A binder has to coax a protein surface into giving up its water, and a patch that mixes oily and polar groups makes that awkward: the first need covering, while the second still need hydrogen-bond partners. That is the problem on this UPF0102 protein, ENW11_04930 from Candidatus Caldatribacterium, where leucines, phenylalanines and prolines lie among arginines and other polar residues.

Target sequence: MGSLERRKKGTQGEILAERWLRTVFKAEILEKNFRSPFGEIDLIARKGACLVFVEVKTRESTKAGLPEEAITEEKQERIRRSALFYLTQRGYNPEDTAFRFDVITVHLEGKKPRISHYPSAF

Starting binder, a 67-residue miniprotein: MKKRKMTRKEMIKWFKKKLKNFKGFENLSDDEIEKILRSMAKLYRYLYKDEKVKKMSDDEILNIILQ

The predicted pose of the binder on its target:
Amino acid sequence: MGSLERRKKGTQGEILAERWLRTVFKAEILEKNFRSPFGEIDLIARKGACLVFVEVKTRESTKAGLPEEAITEEKQERIRRSALFYLTQRGYNPEDTAFRFDVITVHLEGKKPRISHYPSAF
Amino acid sequence: MKKRKMTRKEMIKWFKKKLKNFKGFENLSDDEIEKILRSMAKLYRYLYKDEKVKKMSDDEILNIILQ
């Protein structure tokens, strides 16, 4: 069970990432918090003819740890499987559909949030 | 090996149960479930442009996906 404080900060990061995707990256947001039998996808967007499946990571402070863009192989597979479900559910033809997996890290330290975008991160 | 492979019938039954929690998928027939599974296997091959994956049957791929 996550704390209410952690859930609020995760939600704030997702809102900021969605806004950045819409206003800076200029993508159309198709889904938020898409649920599948294999896990969840934080954001699904379309940029031109390309579907972009987005994992949002929220960072609050400097800690010794993994690079900001790192996602475990297990998590990557859950996101890939969820994307497969989405594509199938929406009738996308794999021969005609471009898609990729991006990471957005939202840095909540200091006065203003900062966004790092890692296209085709996995 | 971590888990025994599911048969096609077992995979359909398992996935049908999982889909009951998802709006629009609560009442799919076995044939509709199988069509979804086949589509997922096809898409998986496009994700992994690997000669080994290309040679796998749908059931082999689905045992990877559903694990």
């Amino acid at each position: 069970m996550g704390s209410l404080e952690r859930r609020k900060k995760g939600t704030q990061g997702e809102i900021l990432a969605e806004r950045w995707l819409r206003t800076v990256f200029k993508a159309e947001i198709l889904e938020k918090n898409f649920r599948s039998p294999f896990g969840e996808i934080d954001l699904i967007a379309r940029k031109g003819a390309c579907l972009v499946f987005v994992e949002v990571k929220t960072r609050e402070s400097t800690k010794a740890g993994l690079p900001e863009e790192a996602i475990t192989e297990e998590k990557q597979e859950r996101i890939r499987r969820s994307a497969l479900f989405y594509l199938t559910q929406r009738g996308y033809n794999p021969e005609d559909t471009a898609f990729r997996f991006d990471v957005i890290t939202v840095h909540l330290e200091g006065k203003k949030p900062r966004i790092s975008h890692y296209p085709s991160a996995f | 090996m971590k888990k025994r492979k599911m048969t096609r019938k077992e995979m359909i039954k398992w996935f049908k149960k999982k889909l009951k929690n998802f709006k629009g998928f609560e009442n799919l027939s076995d044939d509709e479930i199988e069509k979804i599974l086949r589509s997922m296997a096809k898409l998986y091959r496009y994700l992994y442009k690997d000669e080994k994956v290309k040679k796998m049957s749908d059931d082999e791929i689905l045992n990877i996906i559903l694990q």

All structures and binding outcomes here are computed, and no experiment backs them. Each round mutates the reference, meaning the best design so far.

Round 1 changes F to Y at position 22 and F to M at position 25, both in a binder loop. F22 lies against the target's R35, S36 and P37, and F25 against its F85 and Q89. The pair may leave the binder about as potent as the reference and is not kept. Y22 adds a hydrogen bond to the S36 backbone while M25 loses Q89, so the effects may cancel, or both be small.

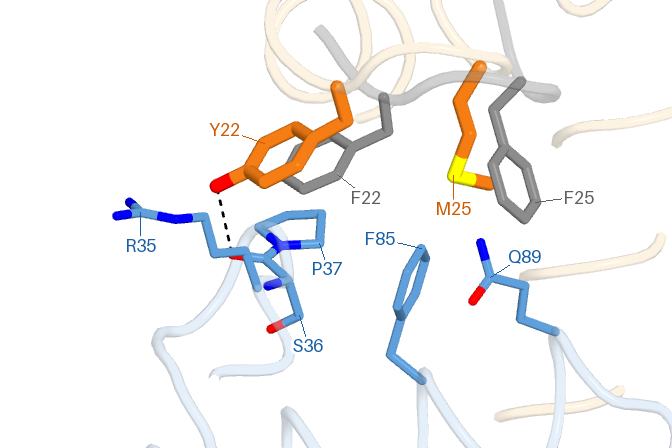
F22Y and F25M beside target R35, S36, P37, F85 and Q89, with old side chains gray, new ones orange and target residues blue. The close-ups each come from a single predicted structure, whose polar contacts are dashed; the text counts only contacts that most of the models share.

Round 2 tries F to L at position 25 and L to Q at position 47, where the helix 2 leucine touches the target's L84 and F99. With these, the binder is expected to bind about as tightly, so the reference stays. L25 holds F85 and Q89, suggesting that a ring is optional there. Q47 keeps only F99.

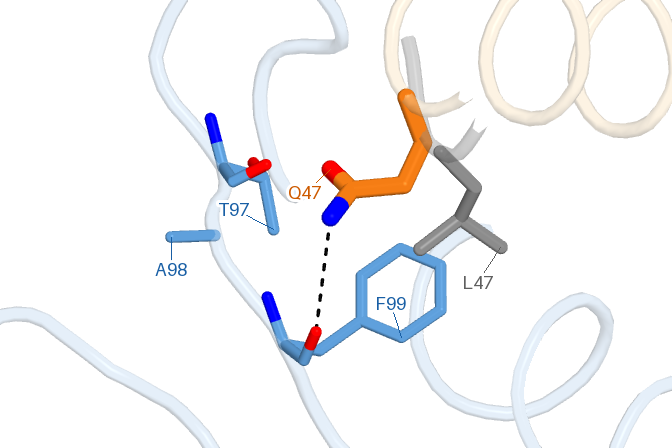
L47Q near target T97, A98 and F99, with the old binder laid onto the new pose.

Round 3 makes M to I at position 40, a helix 2 residue resting on the target's F38 and T88. Carrying it, the binder is predicted to bind like the reference, which stands. I40 retains F38 but misses T88, and the binder's I65 leaves target L84. Neither contact seems essential here.

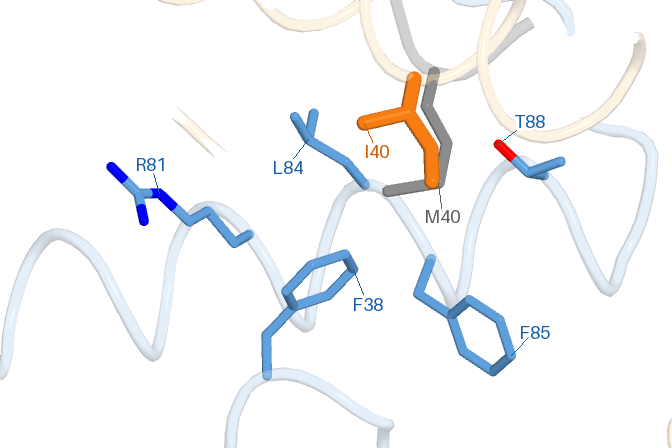
M40I with target F38, R81, L84, F85 and T88.

Round 4 combines F to V at position 15 with L to A at position 43. F15, in helix 1, covers the target's P37, F38 and F85, while L43, in helix 2, meets its L87 and P94. The modelled binder becomes less sticky, and both mutations are dropped. No reliable bound arrangement emerges. Shrinking both side chains probably removes too much oily surface, though their effects cannot be separated.

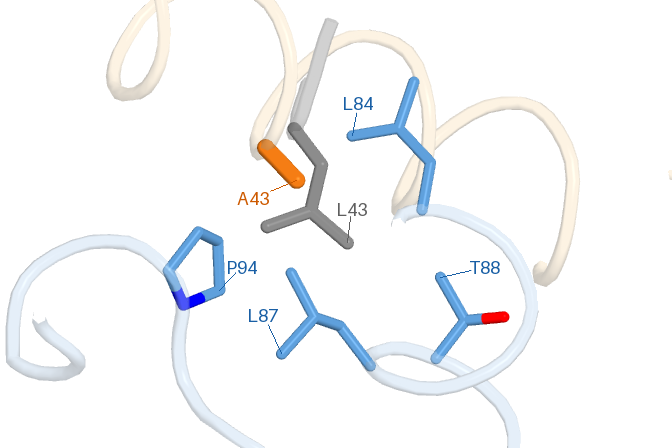
L43A with target L84, L87, T88 and P94.

Round 5 changes L to A at position 19, where helix 1 touches the target's F85. If this were made, binding would probably be greatly improved, and it becomes the reference. A19 still touches F85, and its binder neighbors rearrange: W14 gains target P37, F22 gains F85, and the K23 backbone hydrogen-bonds to Q89, while F15 loses its contacts. The smaller side chain plausibly lets this region settle more comfortably.

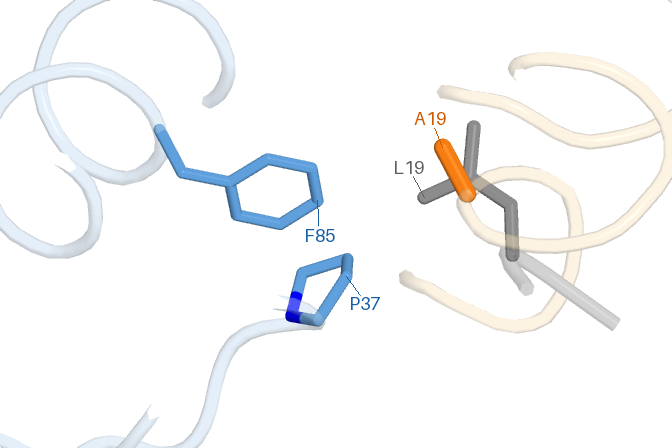
L19A beside target P37 and F85.

Round 6 tests F to Y at position 22 alone, with F22 now touching the target's R35, S36, P37 and F85. This may leave the binder equally potent, and it is set aside. Y22 bonds to the S36 backbone again but loses R35. A hydrogen bond that merely replaces one to water often earns little.

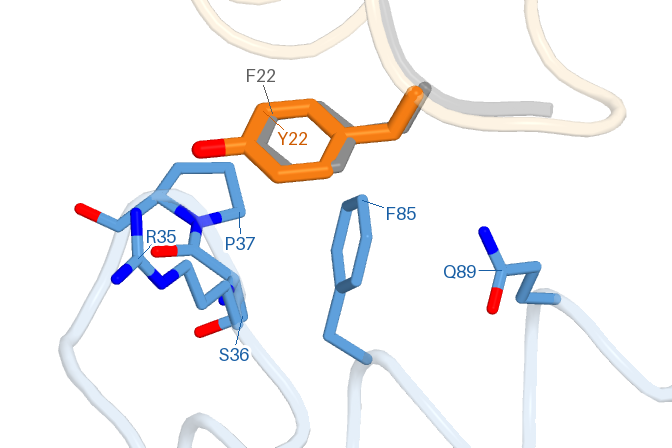
F22Y with target R35, S36, P37, F85 and Q89.

Round 7 makes K to Q at position 23, a loop residue whose backbone bonds to the target's Q89. The binder is expected to bind just as tightly, so lysine stays. Q23 makes the same bond, as befits a contact that needs no side chain, although the binder's M40 slips off target L84.

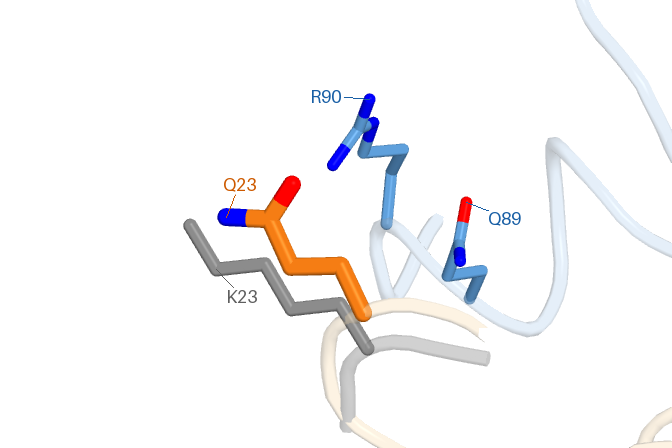
K23Q beside target Q89 and R90.

Round 8 pairs F to L at position 22 with Q to N at position 67. F22 spans the target's R35, S36, P37 and F85, and the terminal Q67 only grazes its R81. Carrying both, the binder is predicted to bind better and becomes the reference. L22 gives up F85, and N67 makes no lasting contact. The binder's F15 regains P37 and F85 and its K18 reaches P37, while A19, K23 and K42 lose contacts. Leucine may leave helix 1 more room, but neither mutation is tested alone.

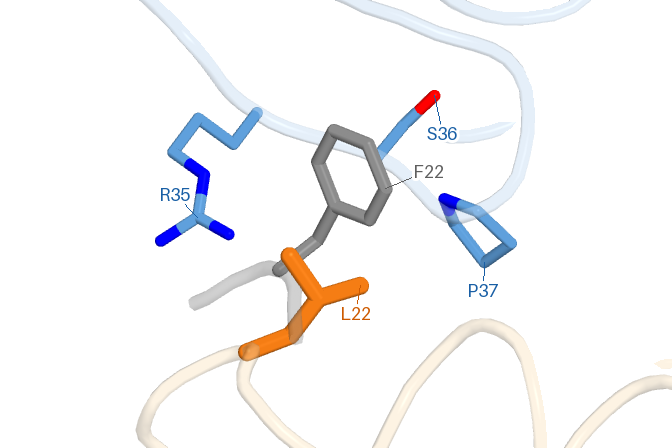
F22L at target R35, S36 and P37, with the old binder laid onto the new pose.

Round 9 changes L to P at position 43, where leucine sits against the target's L84, L87 and P94. The modelled binder is less sticky, and the reference holds. P43 misses L87, and the binder's F15, M40 and I65 lose packing, despite gains at I36 and Y48. Proline lacks the backbone NH that a helix uses, so it probably distorts helix 2.

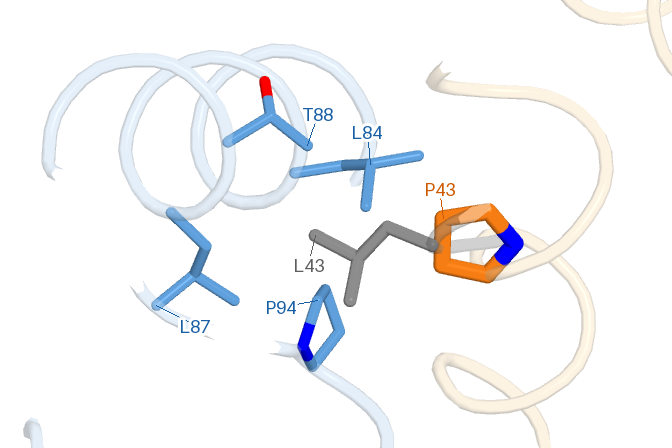
L43P among target L84, L87, T88 and P94.

Round 10 tries L to V at position 43 with Y to F at position 44. Both old residues touch the target's L84, and L43 also meets L87 and P94. If these were made, binding would probably be little changed, so neither is adopted. V43 rests on L84 and T88, and F44 keeps L84, suggesting that the tyrosine hydroxyl is dispensable.

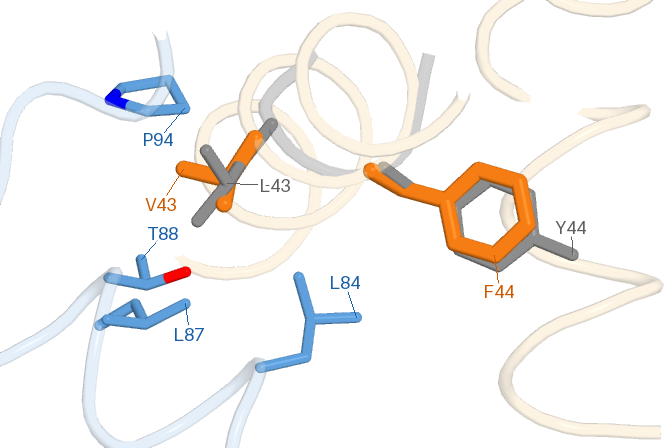
L43V and Y44F with target L84, L87, T88 and P94.

Round 11 brings L to M at position 43 and I to D at position 65. L43 has the same partners as before. I65, in helix 4, packs against the target's F38 and L84, and its backbone bonds to R81. The pair may render the binder far less potent and is discarded. M43 preserves leucine's contacts, whereas D65 loses those of isoleucine and sits near the target's negative E77. Lost packing and charge repulsion make aspartate the likelier cause.

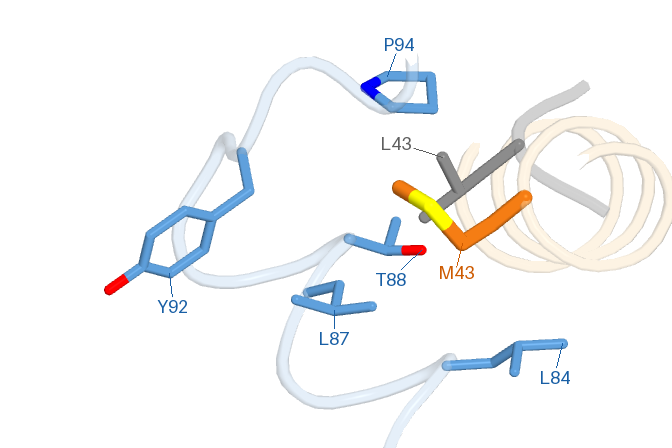
L43M with target L84, L87, T88, Y92 and P94.

Round 12 makes M to V at position 40 and Y to V at position 46. M40 now spans the target's F38, L84, F85 and T88, while Y46, in helix 2, touches its P94 and hydrogen-bonds to E95. With both, the binder is expected to bind less tightly, and the reference remains. V40 loses T88, V46 loses E95, and the binder's I64 stops bonding to target R81. Valine is short and favors helices poorly, so a pair may unsettle helix 2.

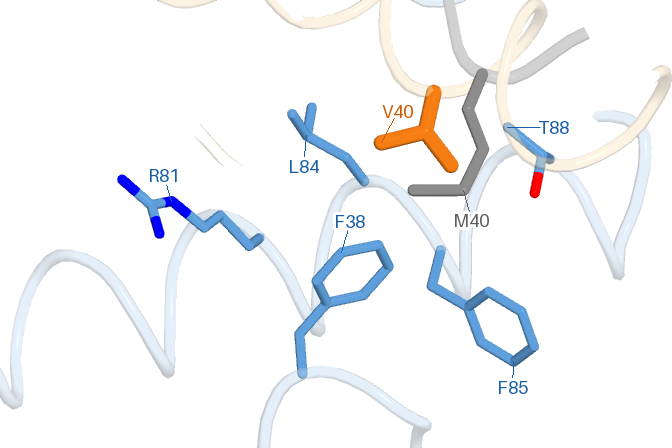
M40V with target F38, R81, L84, F85 and T88.

Round 13 combines L to M at position 43 with L to R at position 47. L43 contacts the target's L84, L87 and P94, and L47 its F99. Carrying these, the binder is predicted to bind worse, so both are dropped. The new residues keep the same partners, leaving the contacts uninformative. Charge beside oily F99 could be costly, but methionine is not ruled out.

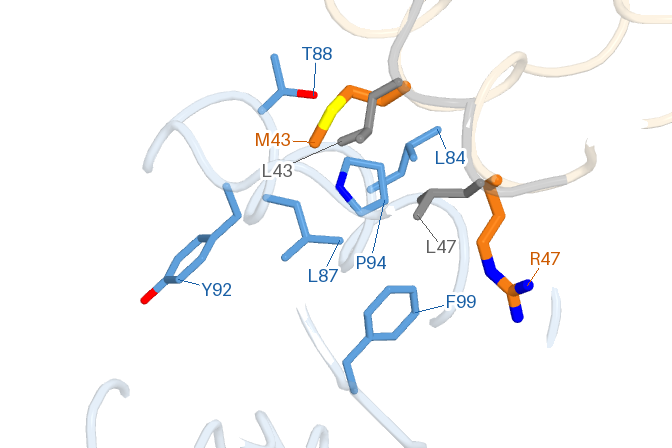
L43M and L47R with target L84, L87, T88, Y92, P94 and F99.

Round 14 changes N to Y at position 21 and Y to L at position 44. N21, in a loop, bonds through its backbone to the target's R35, and Y44 leans on its L84. The modelled binder is about as sticky, and the reference is unchanged. Y21 only brushes R35, while L44 keeps L84, so position 44 apparently needs no ring.

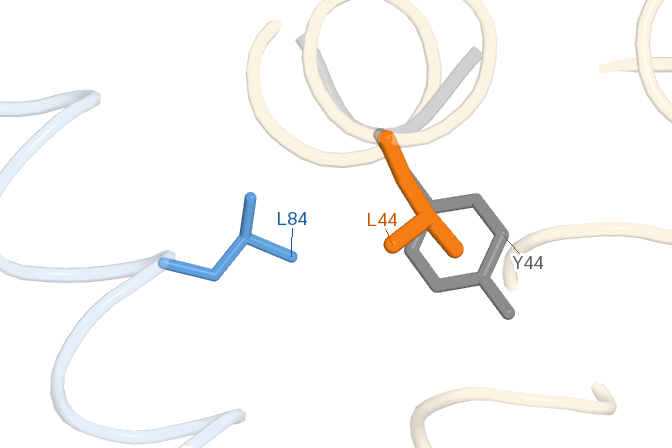
Y44L against target L84.

Round 15 tries K to W at position 18, where helix 1 rests on the target's P37. If this were made, binding would probably be severely compromised, so lysine stays. W18 touches S36, P37 and F85 and bonds to the S36 backbone. However, the binder's N21 loses its bond to R35, and L22 loses R35 and S36. The bulky ring seems to displace the neighboring loop.

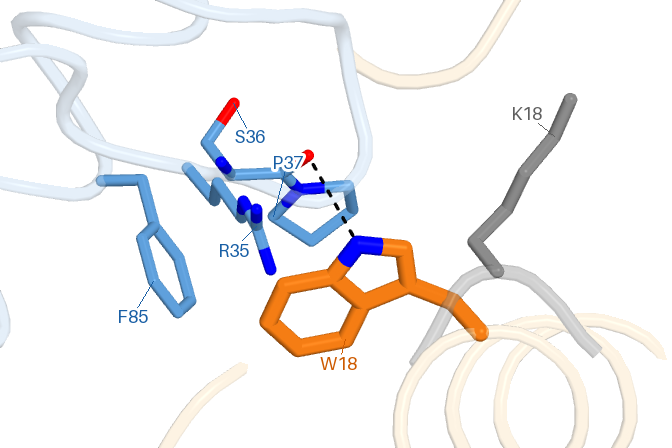
K18W beside target R35, S36, P37 and F85.

Round 16 makes Y to K at positions 46 and 48. Y46 touches the target's P94 and bonds to E95, while Y48, in a loop, has no persistent partner. Together they may render the binder more potent, and this becomes the reference. K46 keeps only P94, and K48 stays free. The binder's I36 gains F85, and its L43 trades P94 for Y92. Positive charge might suit nearby target glutamates, but no salt bridge appears and the contacts do not settle the cause.

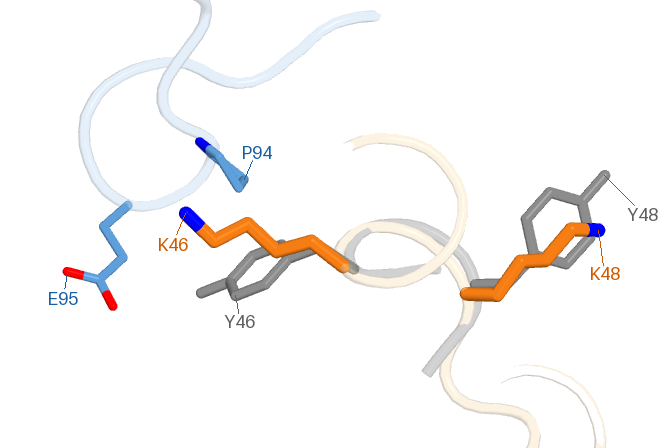
Y46K and Y48K with target P94 and E95.

Round 17 pairs S to Q at position 39 with L to F at position 43. S39, in helix 2, skims the target's T88, and L43 meets its L84, L87 and Y92. With these, the binder is expected to bind less tightly, and neither is kept. Q39 packs on T88, while F43 keeps L87 and Y92 and reaches N93, P94 and F99 but leaves L84. The added bulk may shift helix 2, though either mutation could be responsible.

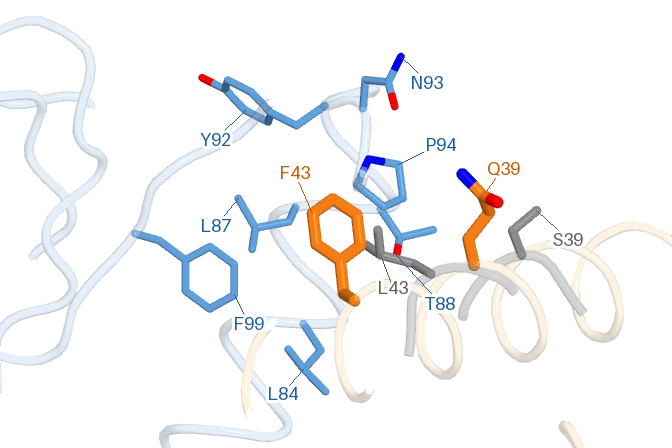
L43F and S39Q with target L84, L87, T88, Y92, N93, P94 and F99.

The best design is therefore the round 16 reference, carrying L19A, F22L, Y46K, Y48K and Q67N. It has a confidently modelled interface and is predicted to bind far better than the start.

Final binder: MKKRKMTRKEMIKWFKKKAKNLKGFENLSDDEIEKILRSMAKLYRKLKKDEKVKKMSDDEILNIILN

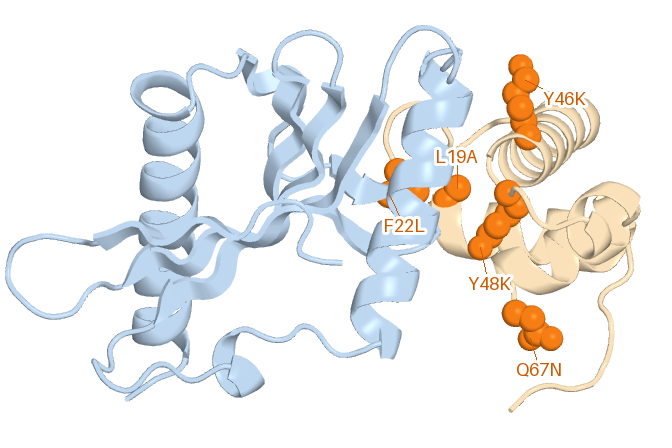
The whole final complex, with the target pale blue, the binder pale orange and side chains that differ from the start as orange spheres.

For this target, the predictions favor well-fitted hydrophobic cover over sheer bulk. Around the target's P37, F38 and F85, that comes from binder W14, F15, L22, F25 and I36, with a slender lysine at 18 and a small alanine at 19, the clearest single gain. Along the target's L84, L87, T88 and Y92, they favor a flexible methionine at binder position 40, a medium aliphatic residue at 43 and a hydrophobic one at 44. Binder L47 covers target P94 and F99, and I65 and L66 cover F38.

At the edges, the favored design uses backbone hydrogen bonds from binder N21 to target R35 and from I65 to R81, with lysines at 46 and 48. The predictions argue against tryptophan at 18 and proline at 43. Less certainly, because these mutations came in pairs, they disfavor negative charge at 65, arginine at 47, added bulk at 39 and 43, and shrinking 15 with 43 or 40 with 46.